Mutating a minibinder against 2-iminobutanoate/2-iminopropanoate deaminase

Target sequence: MSRRLISSGSPFEEVAGYSRAVVDGRWVFVAGTSGFANGQIAEGVVEQTEQIFATLKPVLAEAGASLADVVRVRVYLTNAADFEVIAPILGKHFQGIRPANTTVACTLVDPRMKVEIEVTALKAE

Starting minibinder: GDDDEEDEKIKKEVYKLLLKAAGGDKKKAKKLMKGYEEYMEVAFELVLDLNGGDEKKTKKSSKKWAKSKDTLRNFSSELLILKKIRAKRKAQ

Structure prediction before any mutation:
Amino acid sequence: MSRRLISSGSPFEEVAGYSRAVVDGRWVFVAGTSGFANGQIAEGVVEQTEQIFATLKPVLAEAGASLADVVRVRVYLTNAADFEVIAPILGKHFQGIRPANTTVACTLVDPRMKVEIEVTALKAE
Amino acid sequence: GDDDEEDEKIKKEVYKLLLKAAGGDKKKAKKLMKGYEEYMEVAFELVLDLNGGDEKKTKKSSKKWAKSKDTLRNFSSELLILKKIRAKRKAQ
């Protein structure tokens, strides 16, 4: 099996040397995803989190996967107190799936971002 | 040519999407559109440099970016980063 690159078509991929997602055999690695859509981002972390999941679903589908295949999730928050705010949202989207989770507080590359989420999926064989 | 007409149609479609996303606020939509246009311009400069000044190769790439629906997702955040990259290159 060969490695397949899924591109967003963004010139930023060329500048920064990355892909929207990488598929290799059963594995799908999705680049960190923020709450941006159409050049805008909601102010609240709840709305940003919901937008992240709305953005992830079609990317996973393009890779031949879904949220049900996610085995690893990393959550990057600018404010650690936001974890208890978004944890029920993570629980809703991952109901019955229960991927391994790491959540940390850190600085993100755009000051408007309150959350970024990275997922790794392992497709069924 | 046909490419110029296609580019103008894409710009009109982008503006309509930004206007809808801005809730019909024309002032906000024009600001977003200006940012999108700047994004495409700054991206062109940086990719041209990566291509060793090859304008033909870079123009071919830029047509692909303009045709991609996914370019709109992150452009305002990516523009912030691209401008910092450009500024550091000019300072060297």

All structures here are computer models, and every effect on binding is predicted from them rather than measured.

The first variant changes binder Ala22 to Arg, Tyr39 to Leu, Thr71 to Gln and Ile85 to Leu. Tyr39 hydrogen-bonds to target Ser10 and rests against Pro11, while the other three only graze the target. The combination is predicted to impair binding. Arg22 gains a hydrogen bond to target Gln40 and Gln71 a backbone bond to Ser8, but Leu39 makes no lasting contact, and binder Ala21 and Lys28 lose their bonds to Gln40. These losses probably outweigh the gains, and the starting design remains the current lead.

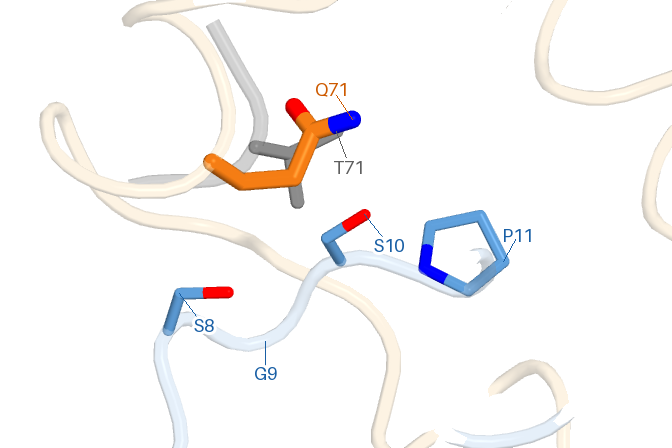
Binder Thr71 to Gln, with the old side chain gray, the new one orange, and target Ser8, Gly9, Ser10 and Pro11 blue. In every panel, a dashed line is a polar contact in that particular model; only those that persist from model to model count as bonds in the text.

Next, Ser77 to His and Leu80 to Phe alter the binder's fourth helix. Ser77 lies against target Phe36 and hydrogen-bonds to Asp110, which Leu80 scarcely reaches. This pair is predicted to improve binding greatly and becomes the current lead. His77 keeps the serine's contacts, and Phe80 settles against target Asp110 and Pro111. The two rings plausibly cover more surface without sacrificing the hydrogen bond, though their separate shares are unknown.

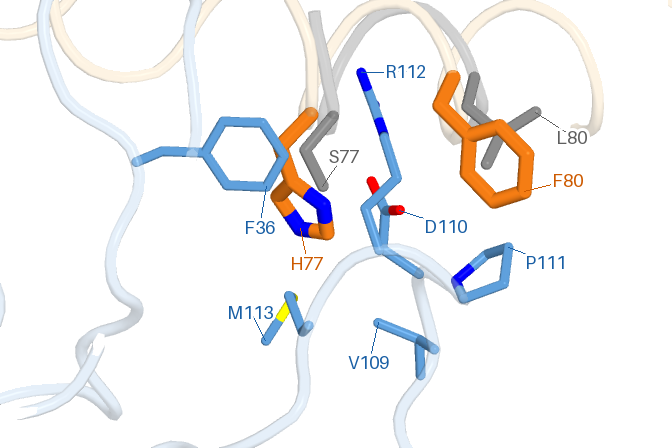
Binder Ser77 to His and Leu80 to Phe, with target Phe36, Asp110 and Pro111.

On that background, binder Asp70 to Phe, Leu72 to Asn, Asn74 to Asp and His77 to Lys are combined. Asp70 touches target Ser8, Leu72 makes backbone bonds to Asn38 and Gly39, Asn74 brushes Ser34 and Phe36, and His77 bonds to Asp110. The set is predicted to be deleterious. Phe70 finds no stable partner, Asn72 trades the backbone bonds for contact with target Ser8, and Lys77 reaches Met113 but does not bond to Asp110 despite their opposite charges. The lost hydrogen bonds are a likely cause.

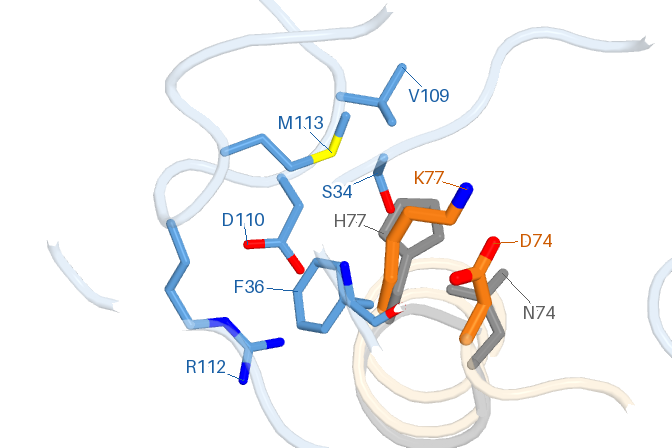
Binder His77 to Lys and Asn74 to Asp, near target Ser34, Phe36 and Asp110.

His77 to Val, made alone, replaces the binder ring that contacts target Phe36 and bonds to Asp110. It is predicted to impair binding. Valine still touches both residues, but its side chain cannot hydrogen-bond, and neighbouring backbone bonds to target Asn38 and Arg112 also disappear. Nonpolar contact alone seems a poorer match for this partly charged patch.

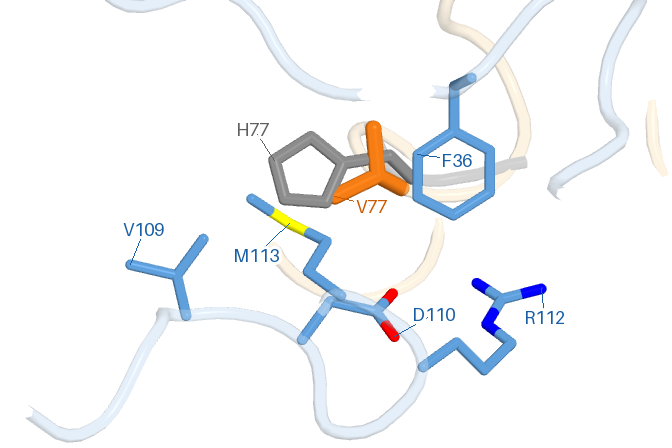
Binder His77 to Val, beside target Phe36 and Asp110.

Another variant takes binder Ala22 to Asn, Asn51 to Arg, Asn74 to Tyr and Ile81 to Leu. Ala22 and Asn51 have no persistent contacts, Asn74 skims target Ser34 and Phe36, and Ile81 sits against Phe12 and Val109. Together the mutations are predicted to be beneficial, and all four enter the current lead. Asn22 hydrogen-bonds to target Gln40, Arg51 forms a salt bridge with Glu14, Tyr74 leans on Phe36, and Leu81 keeps the isoleucine's partners. Binder Lys69 and Asp70 also gain backbone bonds to target Ser8. Charge pairing and aromatic packing may both help, but no single mutation can be credited.

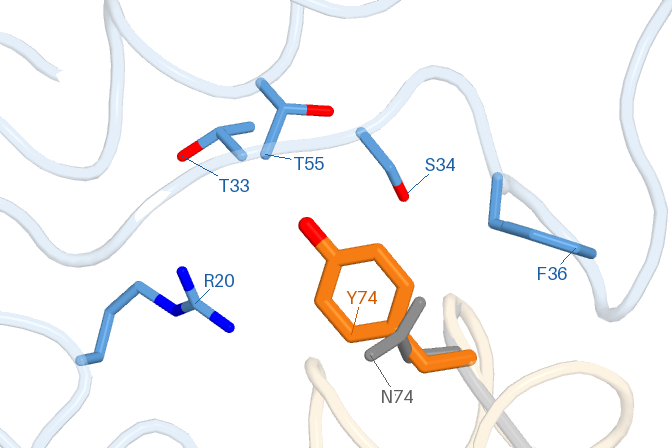
Binder Asn74 to Tyr, with target Arg20, Ser34 and Phe36.

Binder Arg51 to Glu and His77 to Glu then replace the partners of target Glu14 and Asp110, respectively. The effect is predicted to be strongly deleterious. Glu51 now sits near a like charge, and Glu77 bonds to target Ser34 while leaving Asp110. The backbone pairing with target Ser8 is lost too. Repulsion from the two acidic target residues is a reasonable explanation.

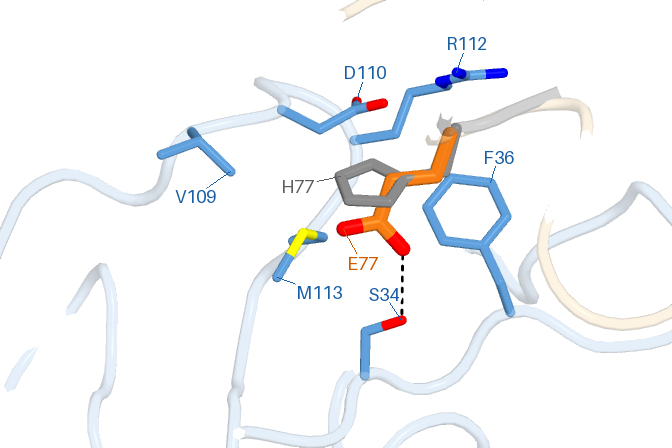
Binder His77 to Glu, near target Ser34, Phe36 and Asp110.

In the binder's first helix, Ala21 to Leu enlarges a side chain that rests on target Asn38. This single mutation is predicted to impair binding severely. Leu21 still touches Asn38, yet binder Ser68, Lys69 and Asp70 all lose hydrogen bonds to target Ser8. The local contact does not explain the result, although the extra bulk might shift how the binder sits.

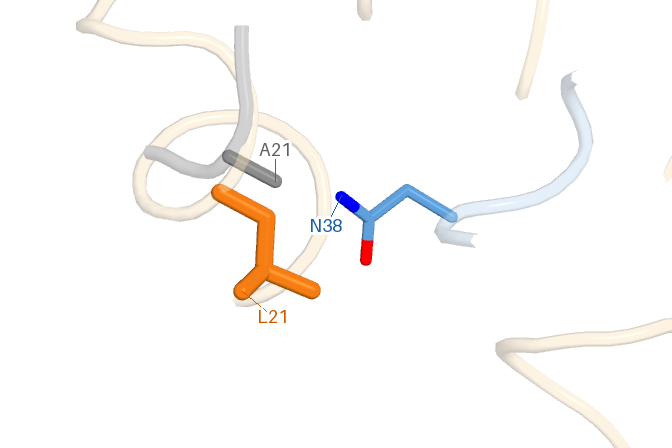
Binder Ala21 to Leu, next to target Asn38.

The following variant carries binder Ser68 to His, Arg73 to Met, Ser76 to His and Phe80 to Leu. Ser68 bonds to the target backbone at Ser8 and Gly9, Arg73 contacts Ala37, Gly39 and Thr55, Ser76 touches Gly39 and bonds to Arg112, and Phe80 covers Asp110 and Pro111. These changes are predicted to be highly deleterious. Both histidines make hydrogen bonds, but Met73 loses the backbone bond to target Gly39, Leu80 hardly reaches its patch, and the backbone pairing with Ser8 goes. New contacts, including a salt bridge from binder Lys69 to target Glu62, apparently cannot compensate.

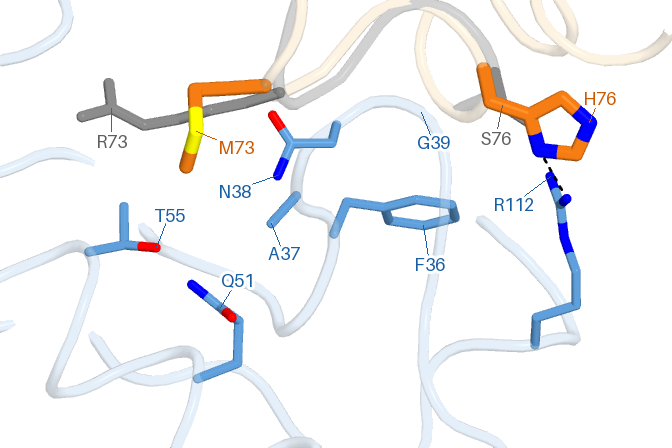
Binder Arg73 to Met and Ser76 to His, with target Ala37, Gly39, Thr55 and Arg112.

Tyr74 to Gly and His77 to Tyr change two binder rings that lie against target Phe36, the histidine also bonding to Asp110. The pair is predicted to impair binding sharply. Tyr77 spreads onto target Val109 and Met113 but lacks the Asp110 bond, and Gly74 all but loses Phe36. Glycine may also destabilize the helix, so wider contact at one position need not mean a better interface.

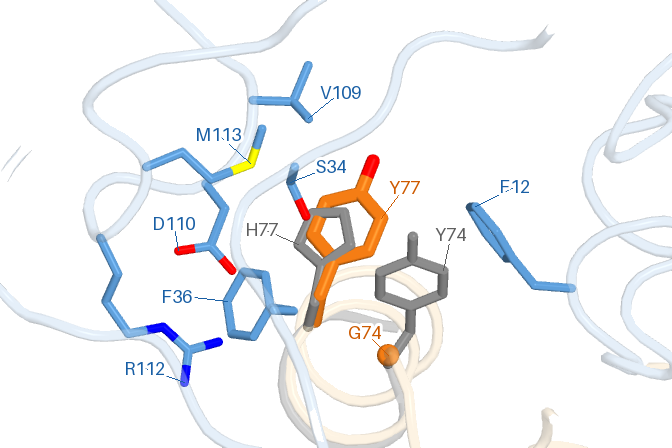
Binder His77 to Tyr and Tyr74 to Gly, with target Phe36, Val109, Asp110 and Met113.

Arg51 to Asn, Tyr74 to Asn, His77 to Ser and Phe80 to Leu restore four of the binder's starting residues. In the current lead, these positions engage target Glu14, Phe36, Asp110 and Pro111. The reversion is predicted to be strongly deleterious. Ser77 still bonds to Asp110, but the salt bridge vanishes, and Asn74 and Leu80 make only glancing contact. This suggests that the Asp110 bond is not enough without the surrounding packing and charge pairing.

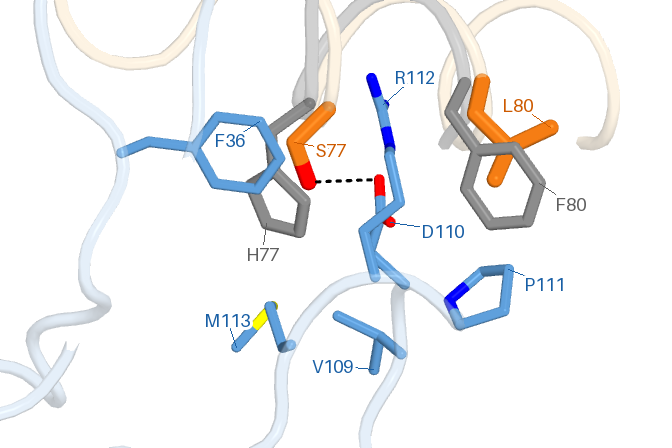
Binder His77 to Ser and Phe80 to Leu, beside target Phe36, Asp110 and Pro111.

Glu78 to Lys reverses the charge of a binder residue that hydrogen-bonds to target Ser10 and touches Phe12. On its own, it is predicted to impair binding greatly. Lys78 keeps Phe12 but bonds to target Tyr18 instead, and the backbone pairing with Ser8 breaks. A carboxylate can accept a hydrogen bond from serine, as a charged lysine cannot, and may thereby help position this target loop.

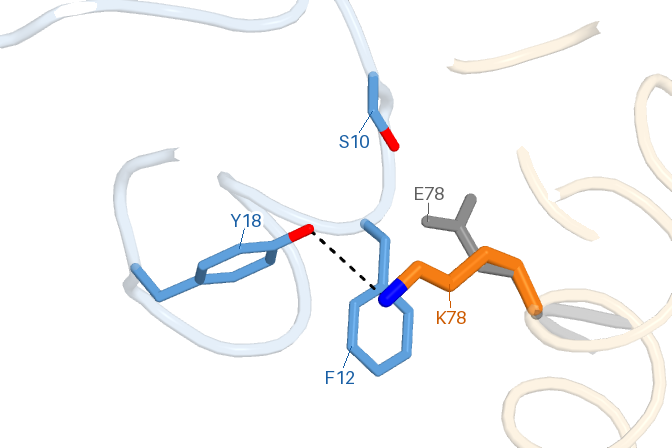
Binder Glu78 to Lys, with target Ser10, Phe12 and Tyr18.

Gly35 to Ile falls in the binder's second helix, at a position with no consistent target contact. The mutation is predicted to improve binding and joins the current lead. Ile35 does not engage the target either, and the only new contact is between binder Leu50 and target Glu14. The contacts offer little explanation, but replacing a flexible glycine may steady the helix.

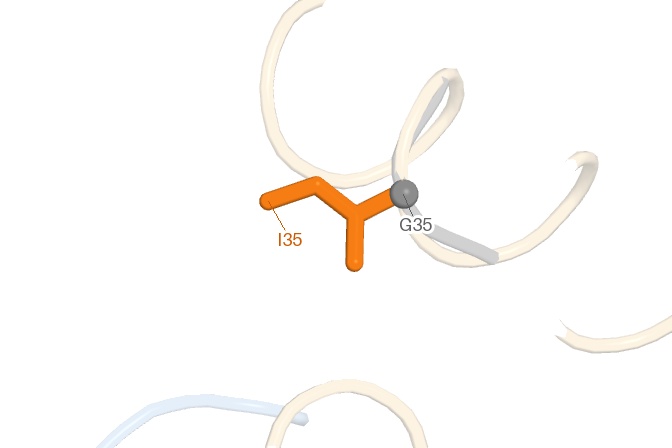
Binder Gly35 to Ile, with no target residue close enough to draw.

Binder Trp65 to Ile, Ser68 to Thr, Asp70 to Tyr and Ser76 to Tyr come next. Trp65 rests on target Pro11, Ser68 and Asp70 bond to Ser8, Asp70 also forms a salt bridge with Arg20, and Ser76 bonds to Gly39 and Arg112. This variant is predicted to be severely deleterious. It cannot be placed reliably on the target, so its contacts are unknown. Disturbing several anchors at once may be responsible.

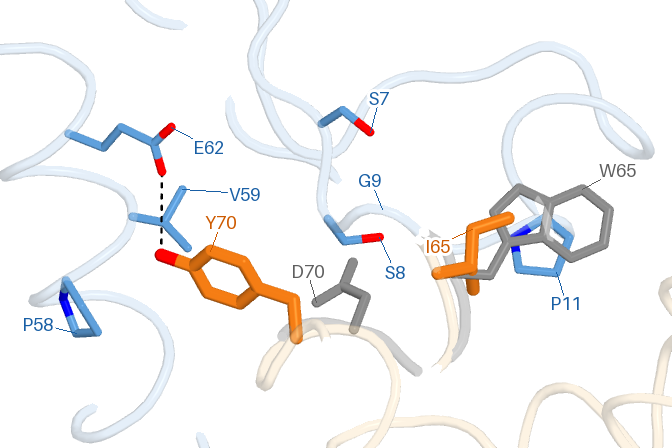
Binder Asp70 to Tyr and Trp65 to Ile, with target Ser8, Gly9, Pro11 and Glu62.

A further variant has binder Leu50 to Lys, Tyr74 to Val, Leu81 to Ile and Leu82 to Phe. Leu50 touches target Glu14 and Val15, Tyr74 meets Phe36, and Leu81 and Leu82 together cover Phe12, Val15 and Val109. Binding is predicted to be greatly impaired. Phe82 adds target Pro11 and Ile81 keeps the same partners, but Lys50 leaves Val15 without forming a salt bridge, and Val74 scarcely reaches Phe36. Hydrogen bonds to target Ser8 and Ser10 are lost as well, so a poorer fit across the hydrophobic surface seems likely.

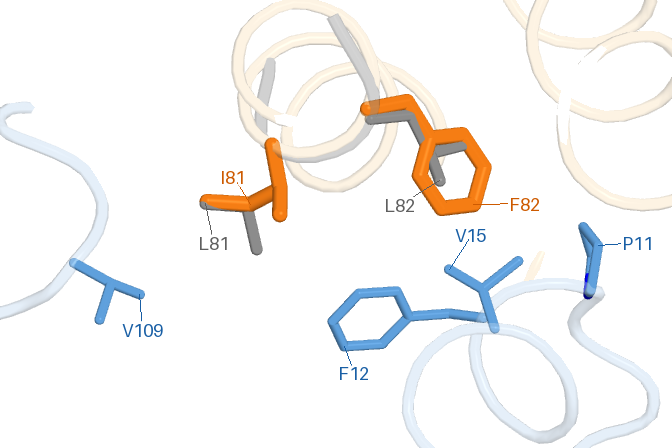
Binder Leu82 to Phe and Leu81 to Ile, with target Pro11, Phe12, Val15 and Val109.

Binder Ser68 to Tyr, Lys69 to Leu, Phe75 to Asn and Glu78 to Thr are made together. Ser68 and Lys69 bond to the backbone of target Ser8, Phe75 lies on Asn38 and Gly39, and Glu78 bonds to Ser10. The group is predicted to be highly deleterious. No trustworthy arrangement of the complex emerges. Removing Glu78 may contribute, given the earlier lysine result, but the mutations cannot be separated.

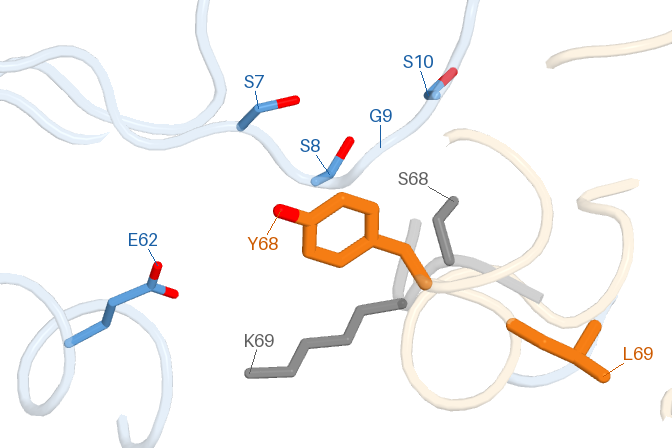
Binder Ser68 to Tyr and Lys69 to Leu, with target Ser8, Gly9, Ser10 and Glu62.

Arg73 to Gln and Ser76 to Trp both lie in the binder's fourth helix. Arg73 touches target Thr55 and makes a backbone bond to Gly39, while the Ser76 side chain bonds to Gly39 and Arg112. The two are predicted to impair binding. Gln73 adds hydrogen bonds to target Phe36 and Thr55, and Trp76 reaches Gln40, but the serine's side-chain bonds disappear, along with some bonds to target Ser8. A small hydroxyl may suit this spot better than a bulky ring.

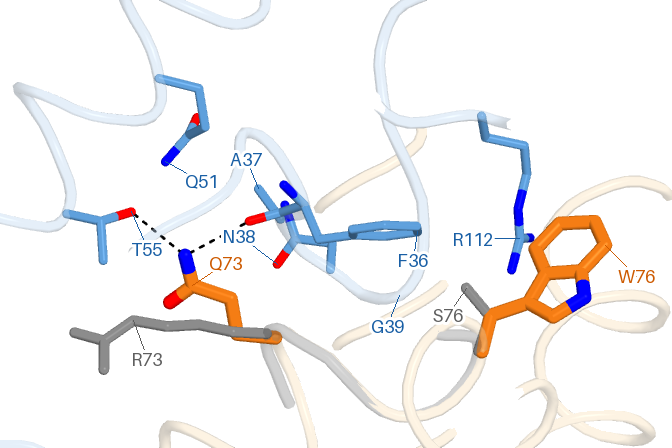
Binder Arg73 to Gln and Ser76 to Trp, with target Phe36, Gly39, Thr55 and Arg112.

The best design overall carries Ala22 to Asn, Gly35 to Ile, Asn51 to Arg, Asn74 to Tyr, Ser77 to His, Leu80 to Phe and Ile81 to Leu. It is predicted to bind far better than the start, with a confidently modelled interface.

Final minibinder: GDDDEEDEKIKKEVYKLLLKANGGDKKKAKKLMKIYEEYMEVAFELVLDLRGGDEKKTKKSSKKWAKSKDTLRYFSHELFLLKKIRAKRKAQ

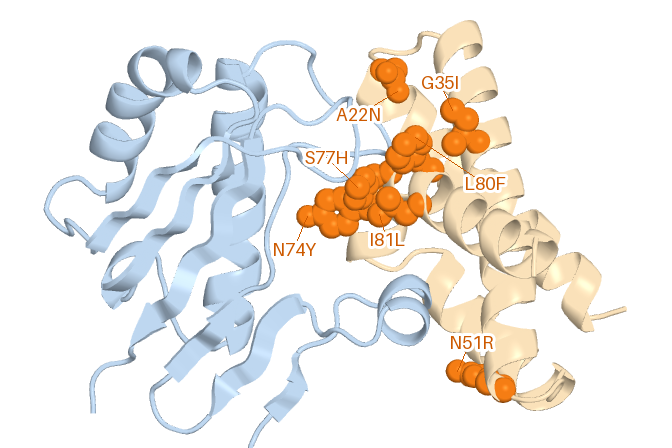
The final complex, with the target pale blue, the binder pale orange and side chains that differ from the start as orange spheres.

The predictions favor an interface centred on the binder's fourth helix, with rings at Tyr74, His77 and Phe80 against target Phe36, Asp110 and Pro111, and aliphatic Leu81 and Leu82 over Phe12, Val15 and Val109. Single mutations support histidine at binder position 77, where it both packs and hydrogen-bonds, glutamate at 78 facing target Ser10, a small residue at 21, and isoleucine over glycine at 35. Evidence from combined mutations is less direct, but favors a positive charge at 51 opposite target Glu14, tyrosine at 39, and small polar residues at 68, 70 and 76.

The predictions disfavor acidic side chains facing target Glu14 and Asp110, added bulk at binder position 21 and probably 76, lysine at 78, and removal of the aromatic rings. They also favor preserving the backbone pairing of binder Lys69 and Asp70 with target Ser8, whose loss accompanies many deleterious variants, even when the mutation lies elsewhere.